How does a binder grip a surface where small nonpolar patches lie among carboxylates that prefer to stay in water? This largely helical, acid-rich site on a bacterial DUF2489 domain-containing protein poses that problem to a nanobody. All structures and outcomes here come from computation, and none reflects a measured affinity.

Target sequence: MKMRHKEYIEKQRKRAANVAIGMLDGSIHYLEGAIELSSLRFEVGLPEDDKDFLAFTGVASEVDHLPIGAPRQYWSQEALYRHEPEIQQSIRWAKKISLSECKSIVARFNA

Starting nanobody: EVQLVESGGGLVQPGGSLTLSCAASGFGVDLFRMAWYRQAPGKKRELVAGISATGRIKYMDSVKGRFTISRDNAKNSVYLQMNSLRAEDTAVYYCATENGALLGRRLSREEFDLWGQGTLVTVSS

Here is the predicted structure of the unmutated complex.
């Protein structure tokens, strides 16, 4: 039980680091990565108020009205086009408020 | 430890003004949606005003033009300026964060996961 739980947490921490690395180097869409880090908040064996992960929960919540990731498949091309300027503004905002937390996650969990 | 503390309530005459304050600790007010709610005796809690992390603002119809929500990131606080107060504005006013990450994993978008203790506003002659 404890060995499997510890292994699961270590796996989720590695996933979080890989997502954060991809957000920093551009291989992962920043808002998609933020949504994933928000979902990982409870999986990485940290207090619920960990400030690094809370930053991405705030980002995910702010952009929940935008077609990001899988939901894009349900939007018309015209609607996607109309929302692209707001998506780009949201990426800039999200980086402004969370880039240091992104780097912190890499530093904490990148083996 | 995340926390919201309201202040500024009191007794005021109709047509008067009050400023409510909400001080946050443990997180930045510019990171989450913040809102003011109110609850009069015997009534359901209702949204008064909200401000998103990027600054999008919403008001209930009955307070538009009279109330102003604002945010001061340096003081980590949210404010509600209430002008032209009416007897129907009498209520306990609560500061809340809308986004359900602070106290639980999967709150609905319509639920707030952190509330203050409330501050009483009484509008009476």
């Amino acid at each position: 039980m404890k060995m499997r739980h510890k292994e699961y947490i270590e796996k989720q921490r590695k996933r979080a680091a890989n997502v954060a690395i991809g957000m920093l180097d551009g291989s992962i869409h920043y808002l998609e990565g933020a949504i994933e880090l928000s979902s990982l908040r409870f999986e990485v064996g940290l207090p619920e108020d960990d400030k690094d992960f809370l930053a991405f929960t705030g980002v995910a919540s702010e952009v929940d009205h935008l077609p990001i990731g899988a939901p894009r498949q349900y939007w018309s091309q015209e609607a996607l086009y109309r929302h692209e300027p707001e998506i780009q503004q949201s990426i800039r905002w999200a980086k402004k408020i969370s880039l240091s937390e992104c780097k912190s996650i890499v530093a904490r969990f990148n083996a | 430890e995340v926390q919201l503390v309201e202040s500024g309530g009191g007794l005021v005459q109709p047509g008067g003004s009050l400023t409510l304050s909400c001080a946050a600790s443990g997180f930045g007010v510019d990171l989450f949606r913040m809102a003011w709610y109110r609850q009069a005796p015997g009534k359901k809690r209702e949204l008064v005003a909200g401000i998103s992390a990027t600054g999008r603002i919403k008001y209930m119809d009955s307070v538009k033009g009279r109330f102003t929500i604002s945010r001061d990131n340096a003081k980590n606080s949210v404010y509600l300026q209430m002008n032209s107060l009416r007897a129907e504005d009498t209520a306990v006013y609560y500061c809340a964060t809308e986004n359900g990450a602070l106290l639980g994993r999967r709150l609905s978008r319509e639920e707030f996961d952190l509330w203050g203790q409330g501050t009483l506003v009484t509008v009476s002659s």

Numbering is sequential along each chain, with no antibody scheme. Residues are the binder's unless assigned to the target. Each variant is compared with the best design so far, called the reference.

## Variant 1: D30I/R105T

D30 in CDR1 grazes target W93, and R105 in CDR3 forms a salt bridge with target E43. The variant ranks worse and is set aside. It has no reliable pose; losing the ion pair may contribute, though the two replacements cannot be separated.

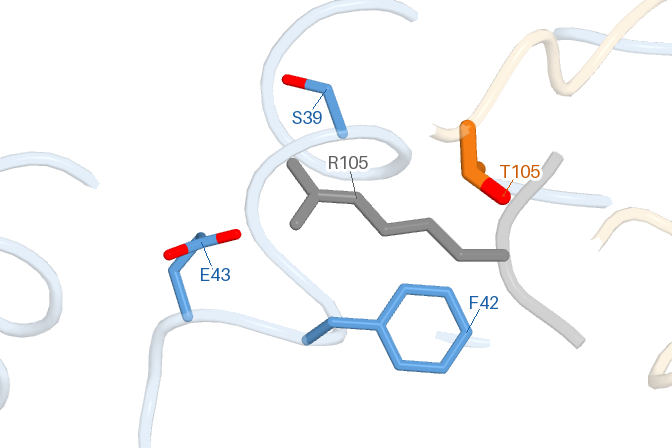
R105T is overlaid on the earlier pose near target S39, F42 and E43, with the old side chain gray, the new orange and the target blue. The close-ups each come from a single predicted structure, whose polar contacts are dashed; the text follows the consensus of the predictions, so the two can differ.

## Variant 2: L31M/R109Y

L31 rests against target A55 and G58, while R109 touches and pairs with target D64. The modelled interface deteriorates, so the start remains the reference. New contacts are uncertain, but tyrosine cannot supply the charge, and flexible methionine may fit less snugly than leucine.

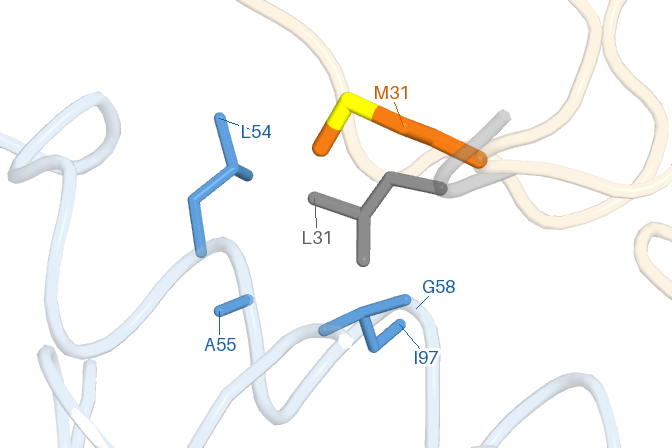
L31M is shown with target L54, A55, G58 and I97.

## Variant 3: R33T/R109K

R33 brushes target E62, and R109 has its salt bridge to target D64. This pair scores below the reference and is dropped. The model cannot place it confidently. Lysine preserves the charge at 109, so either arginine's shape matters there or removing R33 is costly.

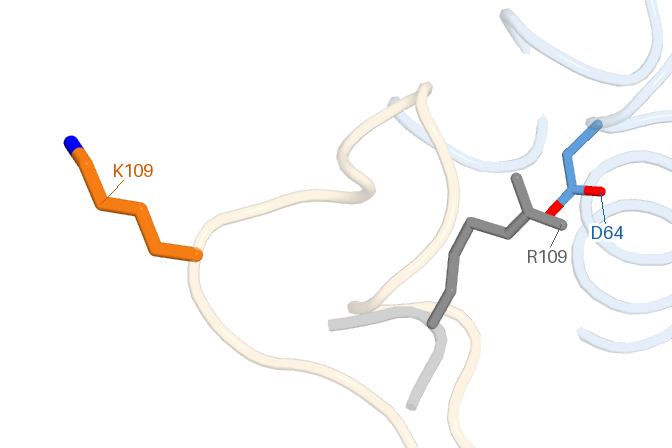
R109K is overlaid on the earlier pose beside target D64.

## Variant 4: A101L/F112Y

In CDR3, A101 touches target T57 and hydrogen-bonds through its backbone to target R41; F112 has no lasting contact. The variant ranks better and becomes the reference.

L101 keeps the backbone bond and lies against target D49, while Y112 stays unengaged. L103 gains a backbone bond to target R41, and R109 loses target D64, so that salt bridge appears dispensable here. The larger leucine plausibly helps reseat the loop, although its effect is not isolated.

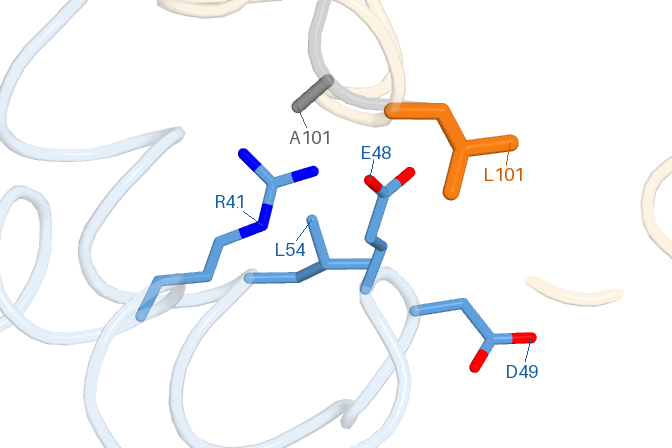
A101L is shown near target R41, E48, D49 and L54, with the old binder laid onto the new pose.

## Variant 5: R56K/G100P

In the reference, R56 of CDR2 pairs with target E62, and the G100 backbone bonds to target R41. The modelled interface improves, and both replacements carry forward.

K56 pairs with target E86, and P100 settles against target L54. Meanwhile, L31 loses target G58, and L101 loses its bond to target R41. Proline offers a nonpolar ring and restricts the backbone, which may outweigh those losses, though the relocated salt bridge could also help.

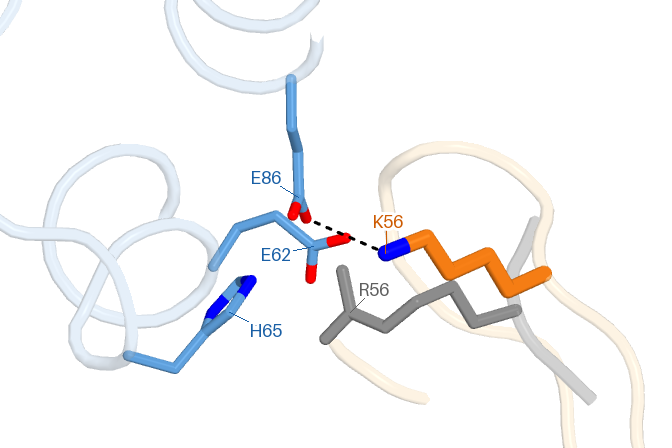
R56K is shown with target E62, H65 and E86.

## Variant 6: D30E/D113R

D30 lightly touches target W93 and I97, while D113 in CDR3 has no persistent partner. The variant scores far above the reference and takes its place.

E30 only grazes target I97, and R113 makes no steady contact. Elsewhere, L101 gains target L54, and E98 loses a hydrogen bond to target S61. These small shifts do not explain so large a gain. Exchanging a negative charge for a positive one may suit the acidic target at a distance.

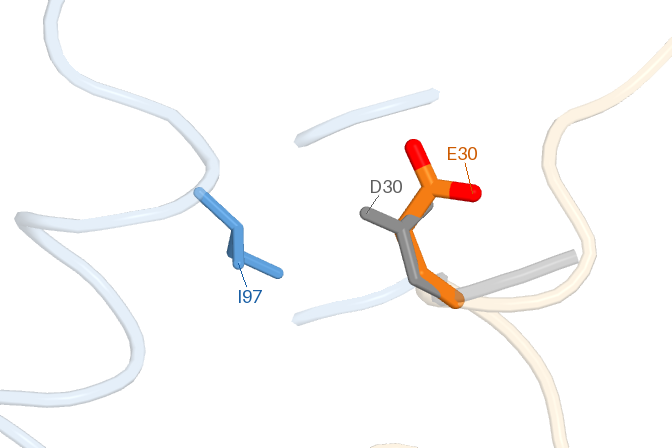
D30E is shown beside target I97.

## Variant 7: A53L/L103I

A53 in CDR2 nestles against target E62 and W93, with a backbone bond to that glutamate. L103 touches target T57 and bonds through its backbone to target R41. The pair is predicted to be severely damaging and is discarded. No dependable pose emerges. Leucine may overfill the space at 53, or isoleucine's branching near the backbone may disturb CDR3.

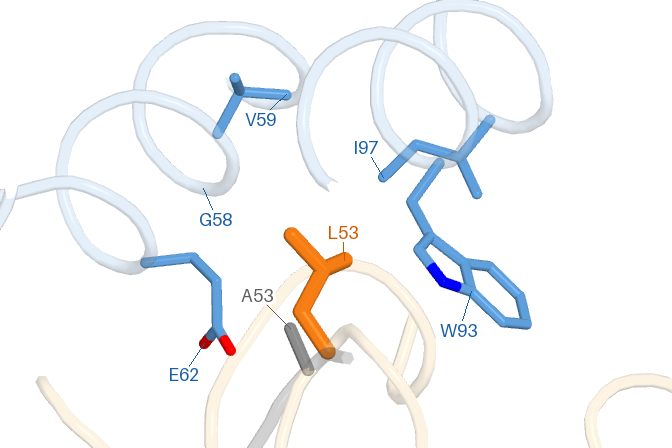
A53L is shown among target G58, V59, E62, W93 and I97.

## Variant 8: S52G/G104L

S52 hydrogen-bonds to target E62, and G104 just reaches target F42. The variant ranks far worse, leaving the reference unchanged. Its placement is unresolved. Glycine at 52 removes a hydroxyl suited to a carboxylate, while leucine at 104 may crowd the loop or restrict its turn.

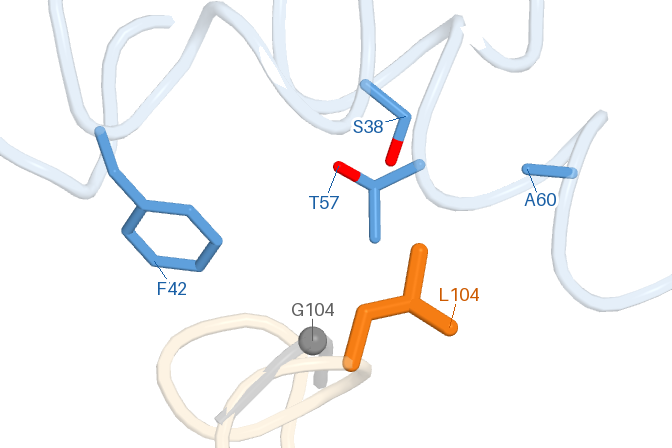
G104L is shown with target S38, F42, T57 and A60.

## Variant 9: R33Q/A53V

R33 now hydrogen-bonds to the backbone and side chain of target S61 and pairs with target D64. A53 sits against target E62 and W93. The modelled interface deteriorates sharply, and neither replacement is kept. With no trustworthy pose, the cause is uncertain: glutamine cannot form the salt bridge, and even valine may be too large at 53.

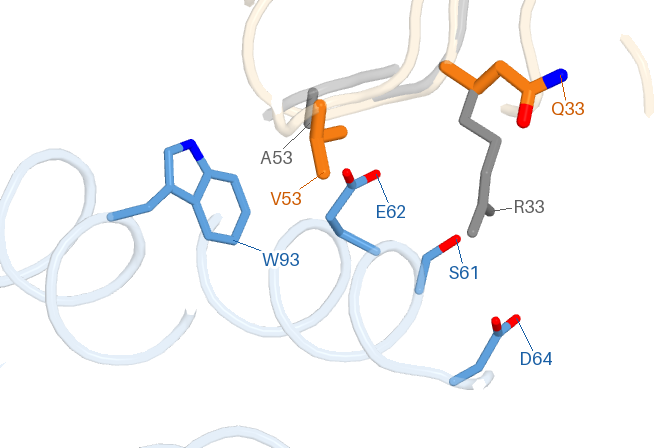
R33Q/A53V is overlaid on the earlier pose with target S61, E62, D64 and W93.

## Variant 10: L31Q/L103N

L31 contacts target A55 and I97, and L103 covers target T57 while bonding to target R41. Scoring far below the reference, the variant is dropped. Its contacts cannot be assigned reliably. Both replacements put amides where hydrocarbon lay, and burying these without hydrogen-bond partners is probably costly.

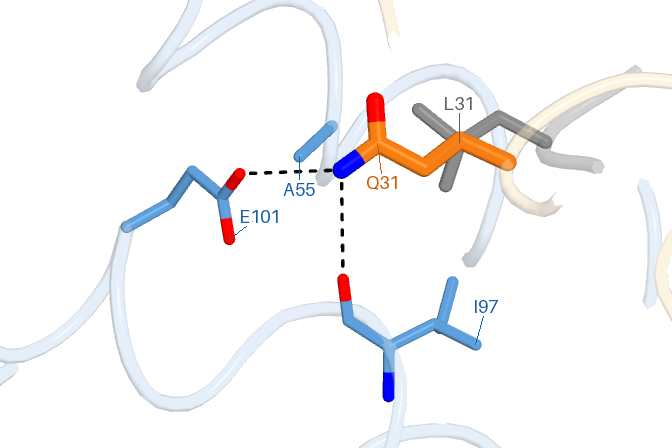
L31Q is shown with target A55, I97 and E101.

## Variant 11: F32A/G104Y

F32 lies over target T57 and G58, and G104 skims target F42. This combination ranks far worse and is not retained. The model finds no convincing arrangement. A helical glycine leaves room for a ring to lie close, and alanine probably cannot fill it; tyrosine at 104 may add crowding.

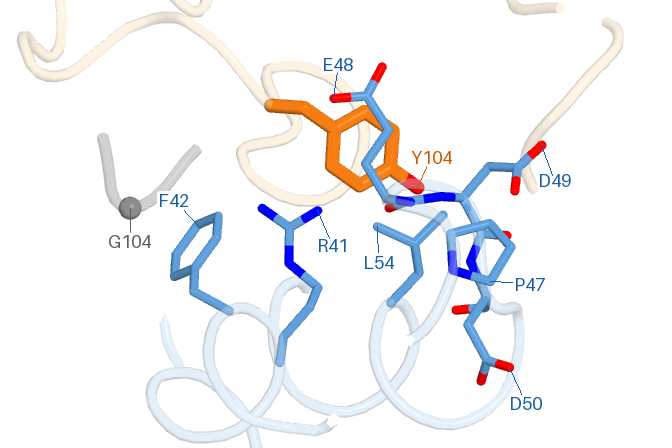
G104Y is overlaid on the earlier pose near target R41, F42, E48, D49 and L54.

## Variant 12: L101A/R113D

L101 spans target E48, D49 and L54, whereas R113 has no stable contact. Restoring both starting residues is predicted to be strongly damaging, so the reference stands.

A101 only brushes target R41 and E48, and D113 remains unengaged. New hydrogen bonds, from E98 to target S61 and from the P100 backbone to target R41, do not compensate. Lost packing and added negative charge are both plausible causes.

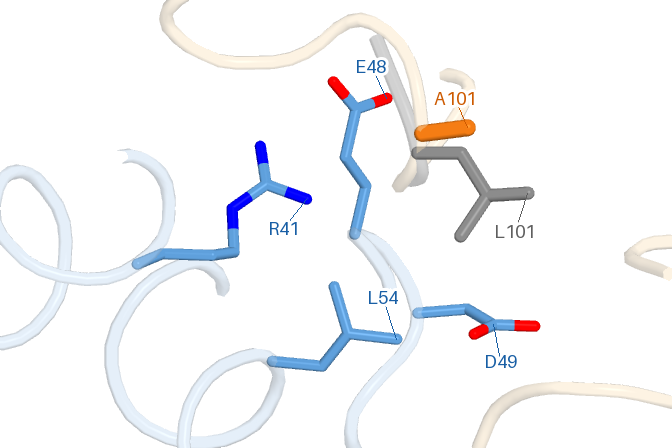
L101A is shown with target R41, E48, D49 and L54.

## Variant 13: L101I/L103F

L101 rests on target E48, D49 and L54, and L103 meets target T57 and R41. The variant ranks worse, and both leucines stay.

Both new residues make backbone bonds to target R41. I101 keeps the two acidic neighbours but misses target L54, while F103 spreads across target T57, A60 and S61. R33 loses its salt bridge to target D64. The ring's wider reach may come at the expense of that ion pair.

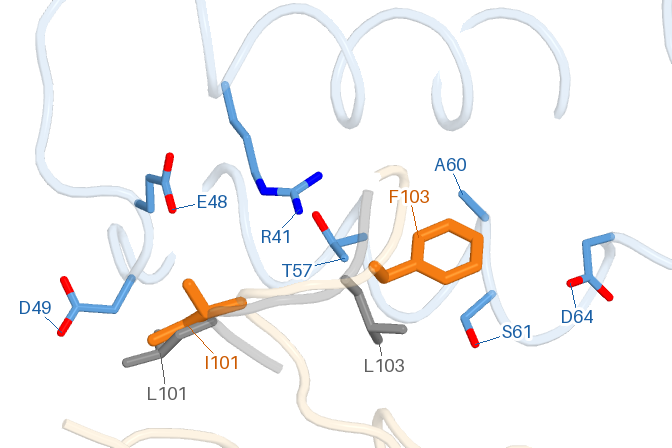
L101I/L103F is shown with target R41, E48, D49, T57, A60, S61 and D64.

## Variant 14: E30D/P100E

E30 makes glancing contact with target I97, and P100 leans on target L54. The modelled interface deteriorates greatly, and the pair is rejected. No pose is secure. Glutamate at 100 would put a negative charge by a nonpolar patch with acidic neighbours, a likely penalty, though shortening residue 30 may also matter.

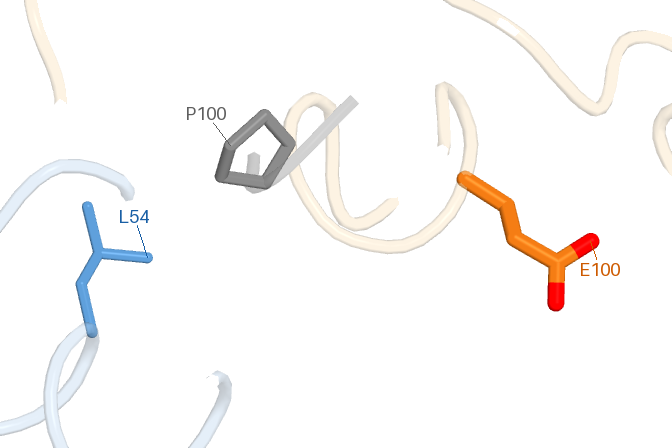
P100E is overlaid on the earlier pose beside target L54.

## Variant 15: P100G/L101A

P100 and L101 share target L54, and L101 also reaches target E48 and D49. The variant scores far below the reference, which is retained. G100 has no lasting contact, and A101 offers only a backbone bond to target R41. That bond seems a poor substitute for side-chain packing and a stiffer loop.

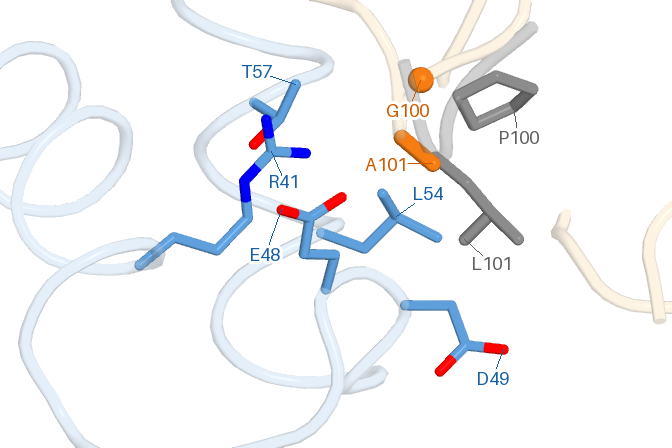
P100G/L101A is shown with target R41, E48, D49, L54 and T57.

## Variant 16: A53K/G104S

A53 fits against target E62 and W93, and G104 lies at the edge of target F42. The replacements are predicted to be highly damaging and are left behind. The binder's position is uncertain. Although lysine complements glutamate in charge, it may lack room at 53, and serine may hinder a conformation that needs glycine.

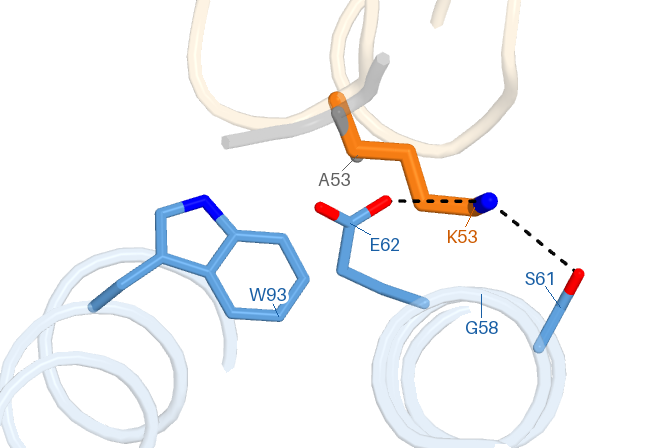
A53K is shown with target G58, S61, E62 and W93.

## Variant 17: K56R/L101A

K56 pairs with target E86, and L101 contacts target E48, D49 and L54. The variant ranks far worse and is not adopted. R56 finds no steady partner, while the A101 and P100 backbones bond to target R41. Every variant containing L101A fares poorly, which suggests the leucine matters, but here the lost salt bridge could share the cost.

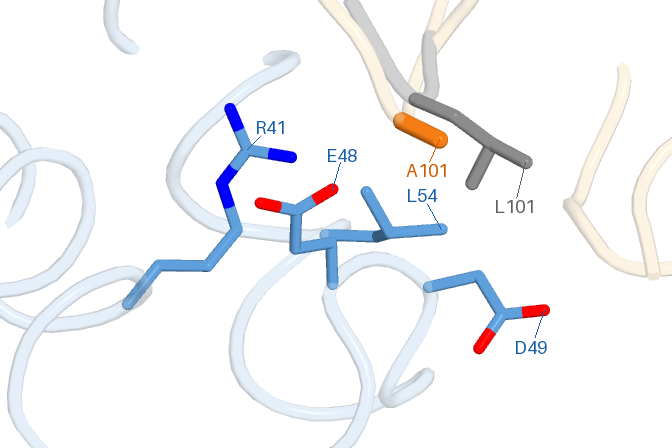
L101A is drawn beside target R41, E48, D49 and L54.

## What the predictions favor

The best design is variant 6, carrying D30E/R56K/G100P/A101L/F112Y/D113R. It ranks far better than the start, and its interface is predicted with moderate confidence.

Final sequence: EVQLVESGGGLVQPGGSLTLSCAASGFGVELFRMAWYRQAPGKKRELVAGISATGKIKYMDSVKGRFTISRDNAKNSVYLQMNSLRAEDTAVYYCATENPLLLGRRLSREEYRLWGQGTLVTVSS

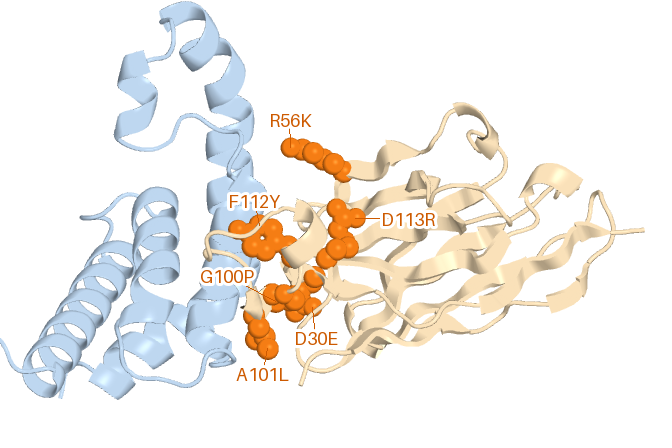
The final complex shows the target in pale blue, the binder in pale orange and the side chains that differ from the start as orange spheres.

Because replacements come in pairs, preferences at single positions remain inferences. The predictions favor nonpolar cover for the target's helical face: L31 on target A55 and I97, aromatic F32 on target T57 and G58, P100 and L101 on target L54, and L103 on target T57, with its backbone bonded to target R41.

They also favor well-placed partners for the carboxylates. Small S52, A53 and T54 surround target E62 with hydroxyl and backbone hydrogen bonds, the latter two also touching target W93. Basic R33, K56 and R105 pair with target D64, E86 and E48, respectively, and a positive charge at 113 may help indirectly.

The models argue against enlarging A53 or G104, making the contacting leucines polar, trimming F32, P100 or L101, adding negative charge to CDR3, and removing the side chains that partner those carboxylates.